# Designing a minibinder for a bacterial gamma-glutamylcyclotransferase AIG2-like domain-containing protein

Target sequence: MQRLFVYGSLGPGRPNEHLMQKIGGQWQAASLRGRLLEKGWGAGMGFPGLAIDADGEEIHGHVFVSDRLAEHWPALDEFEGSEYRRVATRVTLADGAQVDAYVYALRD

Starting binder: GRAALAAELIAEVDRVLSRVPGYSERHRRSLRRYVERVVRRESPAAARRRIRRQIRYWVRAIEHELRQQ

A model of the two together, with the target as the first chain:
Amino acid sequence: MQRLFVYGSLGPGRPNEHLMQKIGGQWQAASLRGRLLEKGWGAGMGFPGLAIDADGEEIHGHVFVSDRLAEHWPALDEFEGSEYRRVATRVTLADGAQVDAYVYALRD
Amino acid sequence: GRAALAAELIAEVDRVLSRVPGYSERHRRSLRRYVERVVRRESPAAARRRIRRQIRYWVRAIEHELRQQ
Repeated sequence: MQRLFVYGSLGPGRPNEHLMQKIGGQWQAASLRGRLLEKGWGAGMGFPGLAIDADGEEIHGHVFVSDRLAEHWPALDEFEGSEYRRVATRVTLADGAQVDAYVYALRD
Repeated sequence: GRAALAAELIAEVDRVLSRVPGYSERHRRSLRRYVERVVRRESPAAARRRIRRQIRYWVRAIEHELRQQ
């Protein structure tokens, strides 16, 4: 099973959710620790980028769960562009369980 | 050079987005900075493709922000 933590425009009710709808899957509320920075394609547009940081703030979002993600990573990588990289991390679900998920975080 | 390419792309983005309700000077400054970063990092051809593709995502973001007011 494949998971993507989403904290920006791809999320439920957000302007680019349709890209995830085309993949098909389920959403679960989740969080991770980090910092939101005004970098990336959505800076100043209400969609800041993530720097993962265990000492940072709690960043609320959703995990998208779909076994079809594997065939869509190239399209998602292209959507996020060269200022992001897809990295594996652990996220905390609403019930407190921790799961592995990918996330698009700002490049160093 | 690269400064001229950045200026060209910024003007193109601004021309297109100026027709979008809610487009503001704050957005323009953010888009300028992004275009400059892309032009520094990518070939001229790749930068043109990325910025032109990116316009639609920016339109969606600006329109979304306006609907939240």

The structures and binding effects described here are computed rather than measured, and may be mistaken.

## The end of helix 3

The first variant is Arg60Lys, in binder helix 3, where the arginine rests against the target's His18. With this mutation, recognition of the target is predicted to continue essentially unaltered. The lysine keeps that contact and also reaches the target's Pro15, so one long, positively charged side chain seems able to stand in for the other. The starting design remains the template.

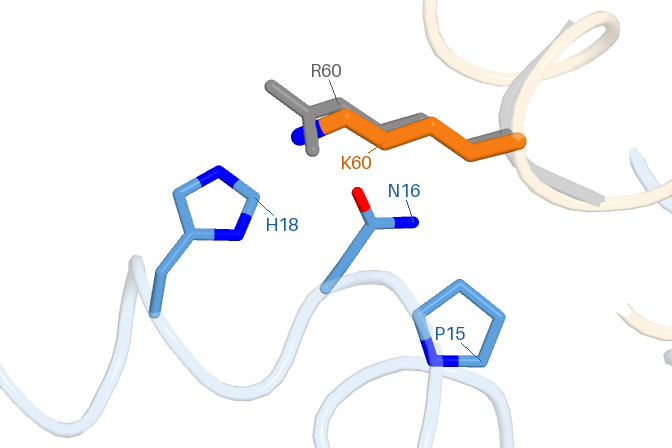
Arg60Lys near target Pro15, Asn16 and His18, with the old side chain in gray, the new one in orange and target residues in blue. Each close-up shows one of several predicted models, with close polar atoms joined by dashes; some don't hold up in repeat predictions, and the text doesn't count them.

His64Trp replaces a histidine that lies against the target's Pro15. Predicted affinity improves. The tryptophan packs against target Arg14, Pro15 and Phe47 and forms a hydrogen bond to the backbone of Gly13. Its larger ring probably covers more of this loop surface while still offering a hydrogen-bond donor. This variant becomes the template.

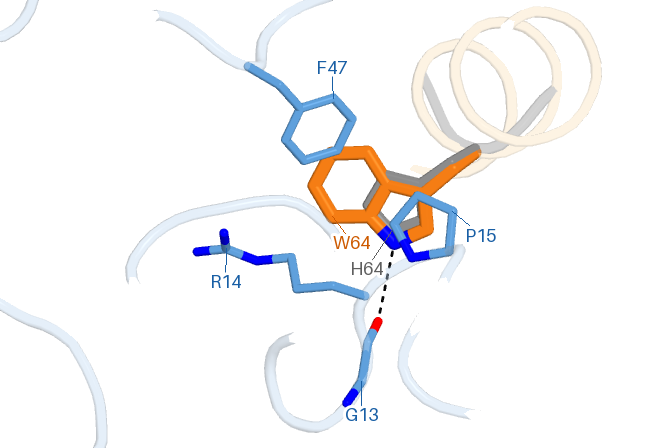
His64Trp with target Gly13, Arg14, Pro15 and Phe47.

## Helix 2 and the target's Gly40–Met45 loop

His27Asn shortens a helix 2 residue that leans on the target's Met45. Versus the template, it is predicted to bind worse. The asparagine makes no lasting contact with the target, perhaps because a small amide is a poorer partner for methionine than a ring. His27 stays.

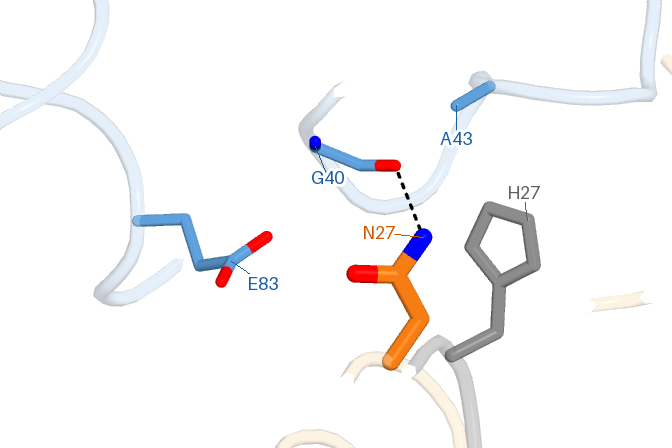
His27Asn, with the old binder laid onto the new pose and target Gly40, Ala43 and Glu83 drawn.

His27Asp puts a negative charge in place of the same Met45-facing histidine. This variant is expected to bind far less strongly than the template, and is dropped. No reliable pose emerges, so its contacts cannot be read, though a carboxylate beside a nonpolar methionine is plausibly costly.

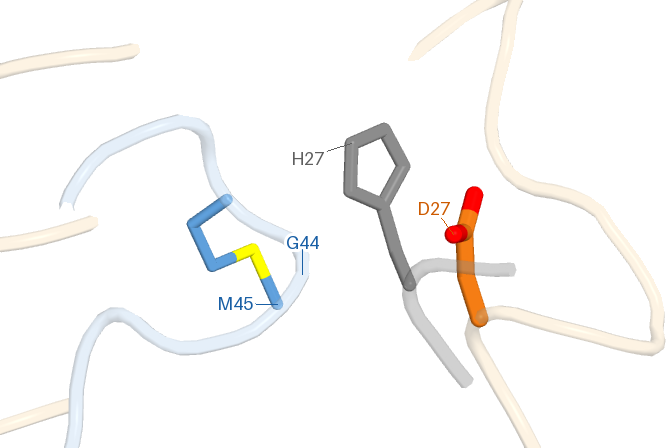
His27Asp laid onto the earlier design's pose, beside target Gly44 and Met45.

Arg26Met/Tyr34Phe changes an arginine that hydrogen-bonds to the backbone of target Gly44 and a tyrosine that packs against target Gly40, Trp41 and Glu83. The pair is a large predicted loss for binding and is not kept. Its placement on the target is uncertain. Both mutations remove hydrogen-bonding groups, but their effects cannot be separated.

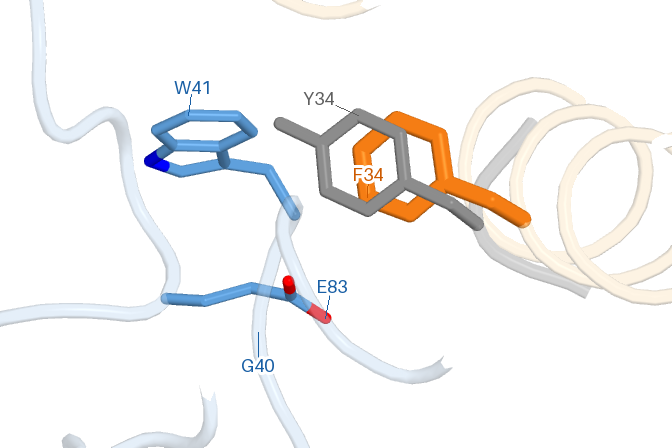
Tyr34Phe with target Gly40, Trp41 and Glu83.

## Around the target's Phe47, Glu83 and Trp41

Ala61Glu replaces a small helix 3 residue that touches the target's Phe47. In the prediction, it seems to hurt binding. The glutamate gains a hydrogen bond to target Ser9 and a salt bridge to Arg14, and packs against Ser9, Pro15 and Phe47. Other contacts shift, and the binder's Trp64 loses Phe47. Crowding and partial burial of a charge may outweigh the new bonds, so Ala61 stays.

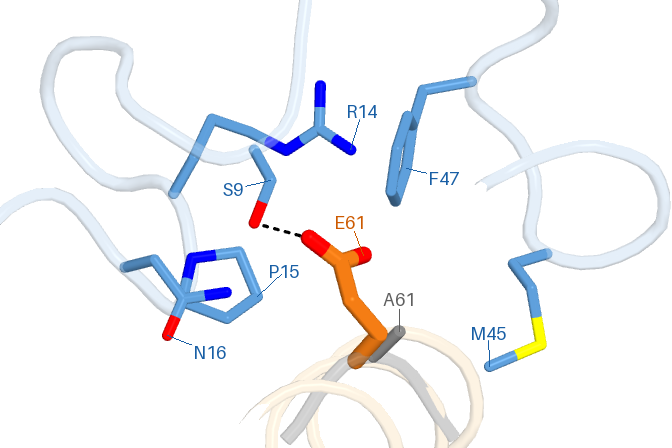
Ala61Glu among target Ser9, Arg14, Pro15, Asn16, Met45 and Phe47.

Arg37Ala removes a helix 2 side chain that packs against the target's Glu83 and forms a salt bridge with it. Should it be made, recognition of the target is expected to deteriorate. Alanine only grazes Glu83, and the missing charge pair is the likely cost. Arg37 is retained.

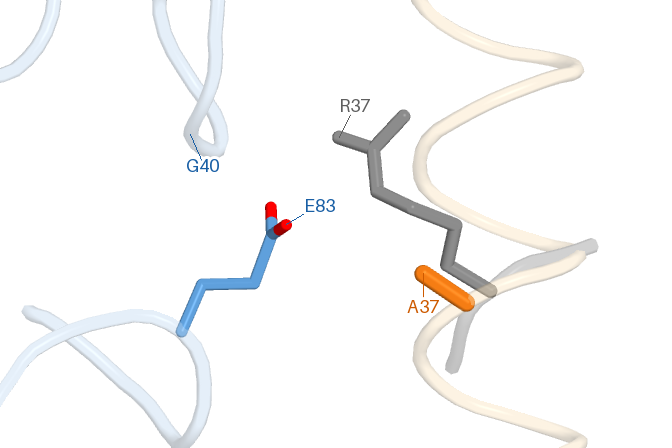
Arg37Ala with target Gly40 and Glu83.

Gln54Arg/Arg60Tyr alters two helix 3 residues, the glutamine lying on target Trp41 and the arginine on target His18. Predicted affinity is greatly reduced. The model cannot settle on a pose, leaving no contacts to explain the result, and the template is unchanged.

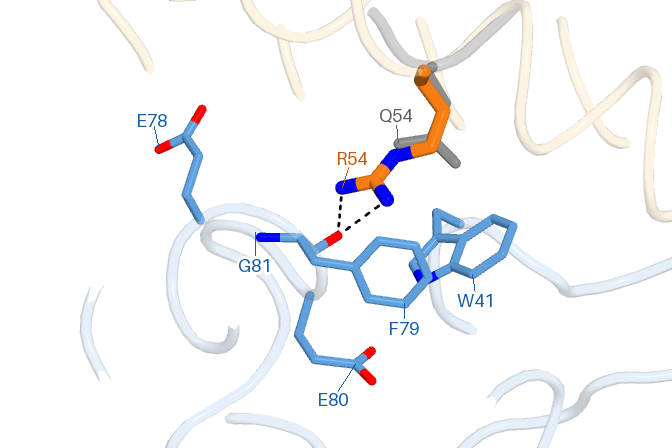
Gln54Arg with target Trp41, Glu78, Phe79, Glu80 and Gly81.

## Helix 3 against the target's His18 and Glu78

Arg60Tyr now comes alone, again replacing the arginine beside target His18. Versus the template, it is computed to bind worse and is set aside. The tyrosine still touches His18, so contacts do not explain the loss. Since lysine is tolerated, flexibility or positive charge may matter here. The steeper loss with Gln54Arg added suggests that a long, charged residue at binder position 54 does harm of its own.

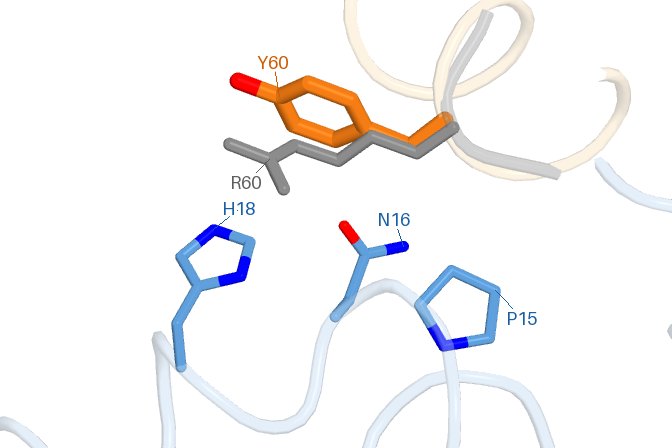
Arg60Tyr with target Pro15, Asn16 and His18.

Arg53Leu/Gln54Val replaces an arginine salt-bridged to the target's Glu78 and the glutamine on the target's Trp41. This variant is predicted to bind far more strongly than the template. Leu53 packs against Glu78, and Val54 against Trp41. Meanwhile the binder's Arg50 leaves target Gly81 and hydrogen-bonds to the backbone of Phe79 and Glu80.

Smaller nonpolar side chains may let the helix seat more snugly, more than repaying the lost salt bridge. Neither mutation can take the credit alone, and both pass into the new template.

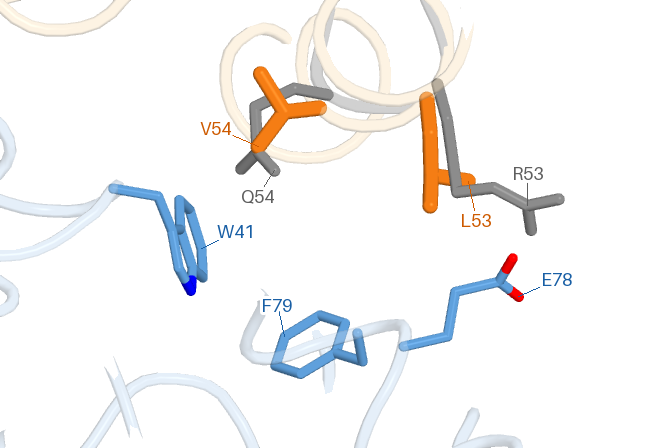
Arg53Leu/Gln54Val with target Trp41, Glu78 and Phe79.

## Both faces of the target's Gly40–Met45 loop

His27Asn/Trp58Tyr changes the histidine on target Met45 and a helix 3 tryptophan that packs against target Trp41 and Met45 while hydrogen-bonding to the Trp41 backbone. The pair is a predicted loss for binding. Tyr58 keeps the packing but not the hydrogen bond. Asn27 bonds to the backbone of target Gly44, which the binder's Arg26 gives up for a salt bridge with target Glu38. His27Asn is already unfavorable on the earlier template, so the share due to Tyr58 is unclear. Neither is kept.

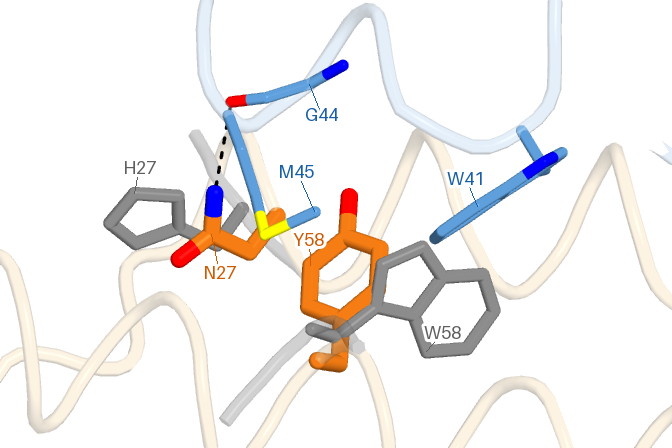
His27Asn/Trp58Tyr with target Trp41, Gly44 and Met45.

Gly1Ser/His27Asn pairs the same replacement beside target Met45 with a change to the binder's first residue, which has no stable target contact. The combination seems to hurt predicted binding and is discarded. Ser1 also stays clear of the target, which points to Asn27 as the likelier cause. Here the asparagine both touches Met45 and bonds to the Gly44 backbone, so simply keeping contact appears insufficient.

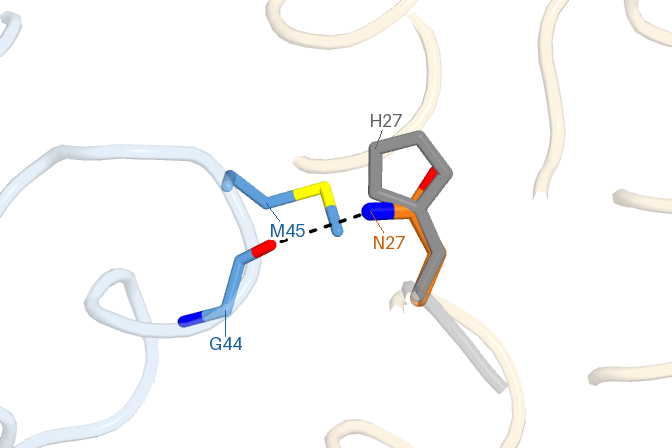
His27Asn beside target Gly44 and Met45.

Tyr34His puts a smaller ring where the binder's tyrosine spans target Gly40, Trp41 and Glu83. With it, recognition of the target is predicted to deteriorate sharply. Histidine reaches only Trp41, and farther away the binder's Ala61 and Trp64 lose target Phe47. The tyrosine's particular shape and hydroxyl may help position the whole binder, and it stays.

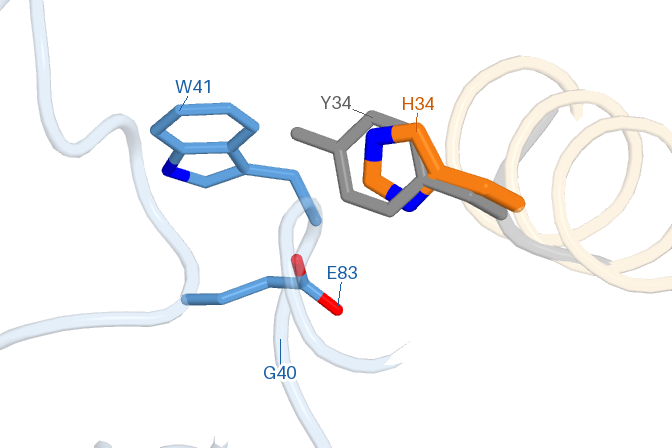
Tyr34His with target Gly40, Trp41 and Glu83.

Arg26Met/Leu53Gly replaces the arginine bonded to the backbone of target Gly44 and the leucine resting on target Glu78. Predicted affinity is reduced. Neither new residue holds a contact with the target, and glycine may also destabilize helix 3. Either mutation could be responsible, and the template stands.

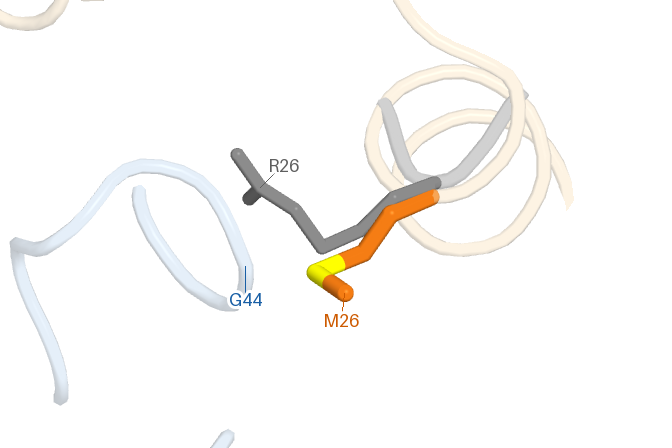
Arg26Met near target Gly44.

His27Phe offers the target's Met45 a larger, nonpolar ring in place of histidine. Versus the template, it is modelled to bind far worse and is rejected. Phenylalanine still lies against Met45, so the contacts give no clear reason. With asparagine and aspartate also unfavorable, the site may need histidine's combination of a compact ring and polar atoms.

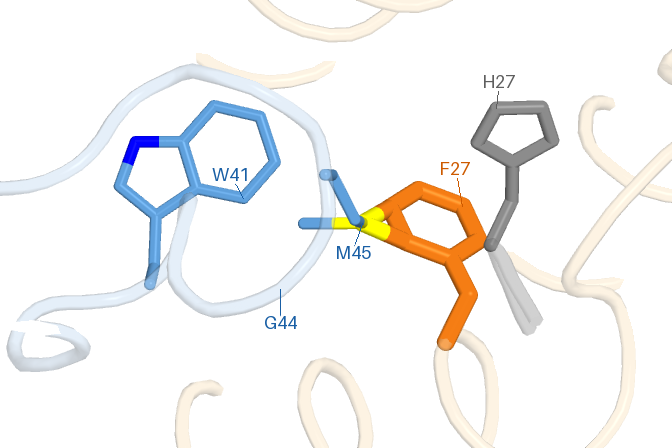
His27Phe with target Trp41, Gly44 and Met45.

## The loop before helix 2, and the tyrosines on the target's Trp41

Tyr23Ala trims a binder loop residue that has no persistent contact with the target. The variant is expected to bind about as strongly as the template, which is retained. The alanine makes no contact either. Elsewhere, binder His27 and Leu31 lose target Met45 and binder Tyr34 loses target Gly40, while helix 3 gains contacts with target Pro15, His18 and Gly44. Such shifts evidently need not change the outcome, so they are weak explanations on their own.

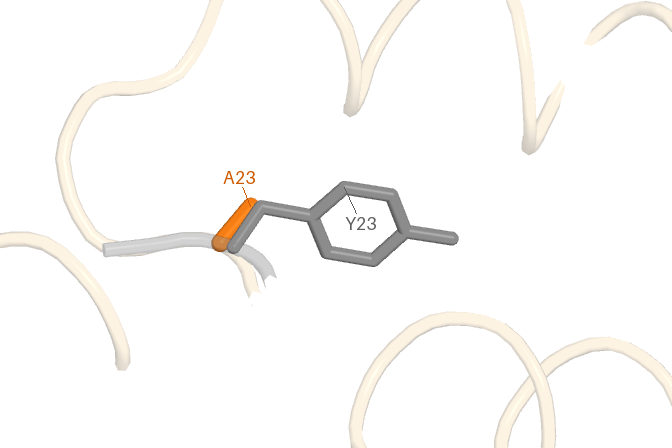
Tyr23Ala, with no target residue close enough to be drawn.

Tyr34Trp/Tyr57Phe changes the helix 2 tyrosine on target Gly40, Trp41 and Glu83, and the helix 3 tyrosine on target Trp41 and Phe79. This is a large predicted loss for binding. Trp34 keeps Trp41 and hydrogen-bonds to Glu83 but loses Gly40, while Phe57 adds target Asn16 and Leu19 to its contacts. The binder's Arg41 also comes close to the like charge of target Arg107. The other results at position 34 make Trp34 a suspect, but neither mutation is isolated and neither is kept.

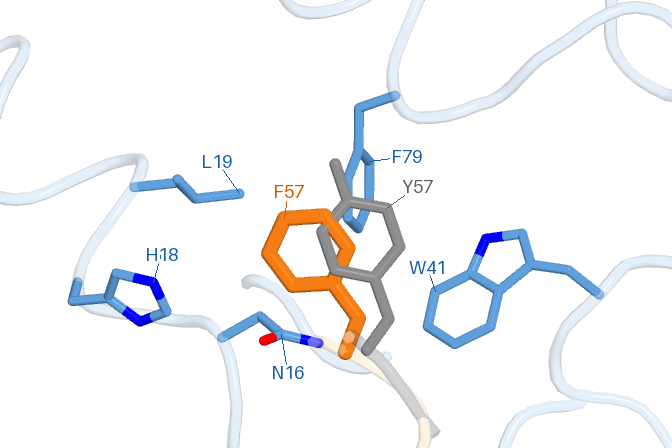
Tyr57Phe with target Asn16, His18, Leu19, Trp41 and Phe79.

## What this target wants from a binder

The best design carries Arg53Leu/Gln54Val/His64Trp. It is predicted to bind far better than the start, with a confidently modelled interface.

Final binder: GRAALAAELIAEVDRVLSRVPGYSERHRRSLRRYVERVVRRESPAAARRRIRLVIRYWVRAIEWELRQQ

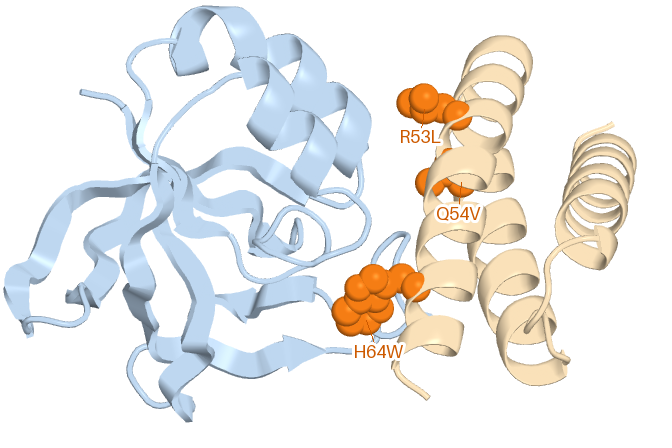
The whole final complex, with the target in pale blue, the binder in pale orange and side chains that differ from the start as orange spheres.

The predictions favor two helices enclosing the target's Trp41 and Met45. On binder helix 2, they favor Tyr34 against Trp41, His27 beside Met45 and a positive charge at position 37 to pair with target Glu83. Binder Arg26 bonds to the target's Gly44 backbone, though it is never changed alone.

On helix 3, they favor nonpolar Leu53 and Val54 together against target Glu78 and Trp41, arginine or lysine at 60 beside target His18, a small residue at 61 against target Phe47, and tryptophan at 64 over the target's Gly13–Pro15 loop. Binder Tyr57 and Trp58 also pack against target Trp41 and are sensible to keep, although their individual contributions are untested. Binder position 23 tolerates alanine.

The predictions argue against replacing binder His27, Tyr34 or Arg37, against glutamate at 61 or tyrosine at 60, and probably against arginine at 54. Added polar bonds are no guarantee of better predicted binding here: the favored changes bring nonpolar packing along helix 3 together with hydrogen bonds to the target's backbone.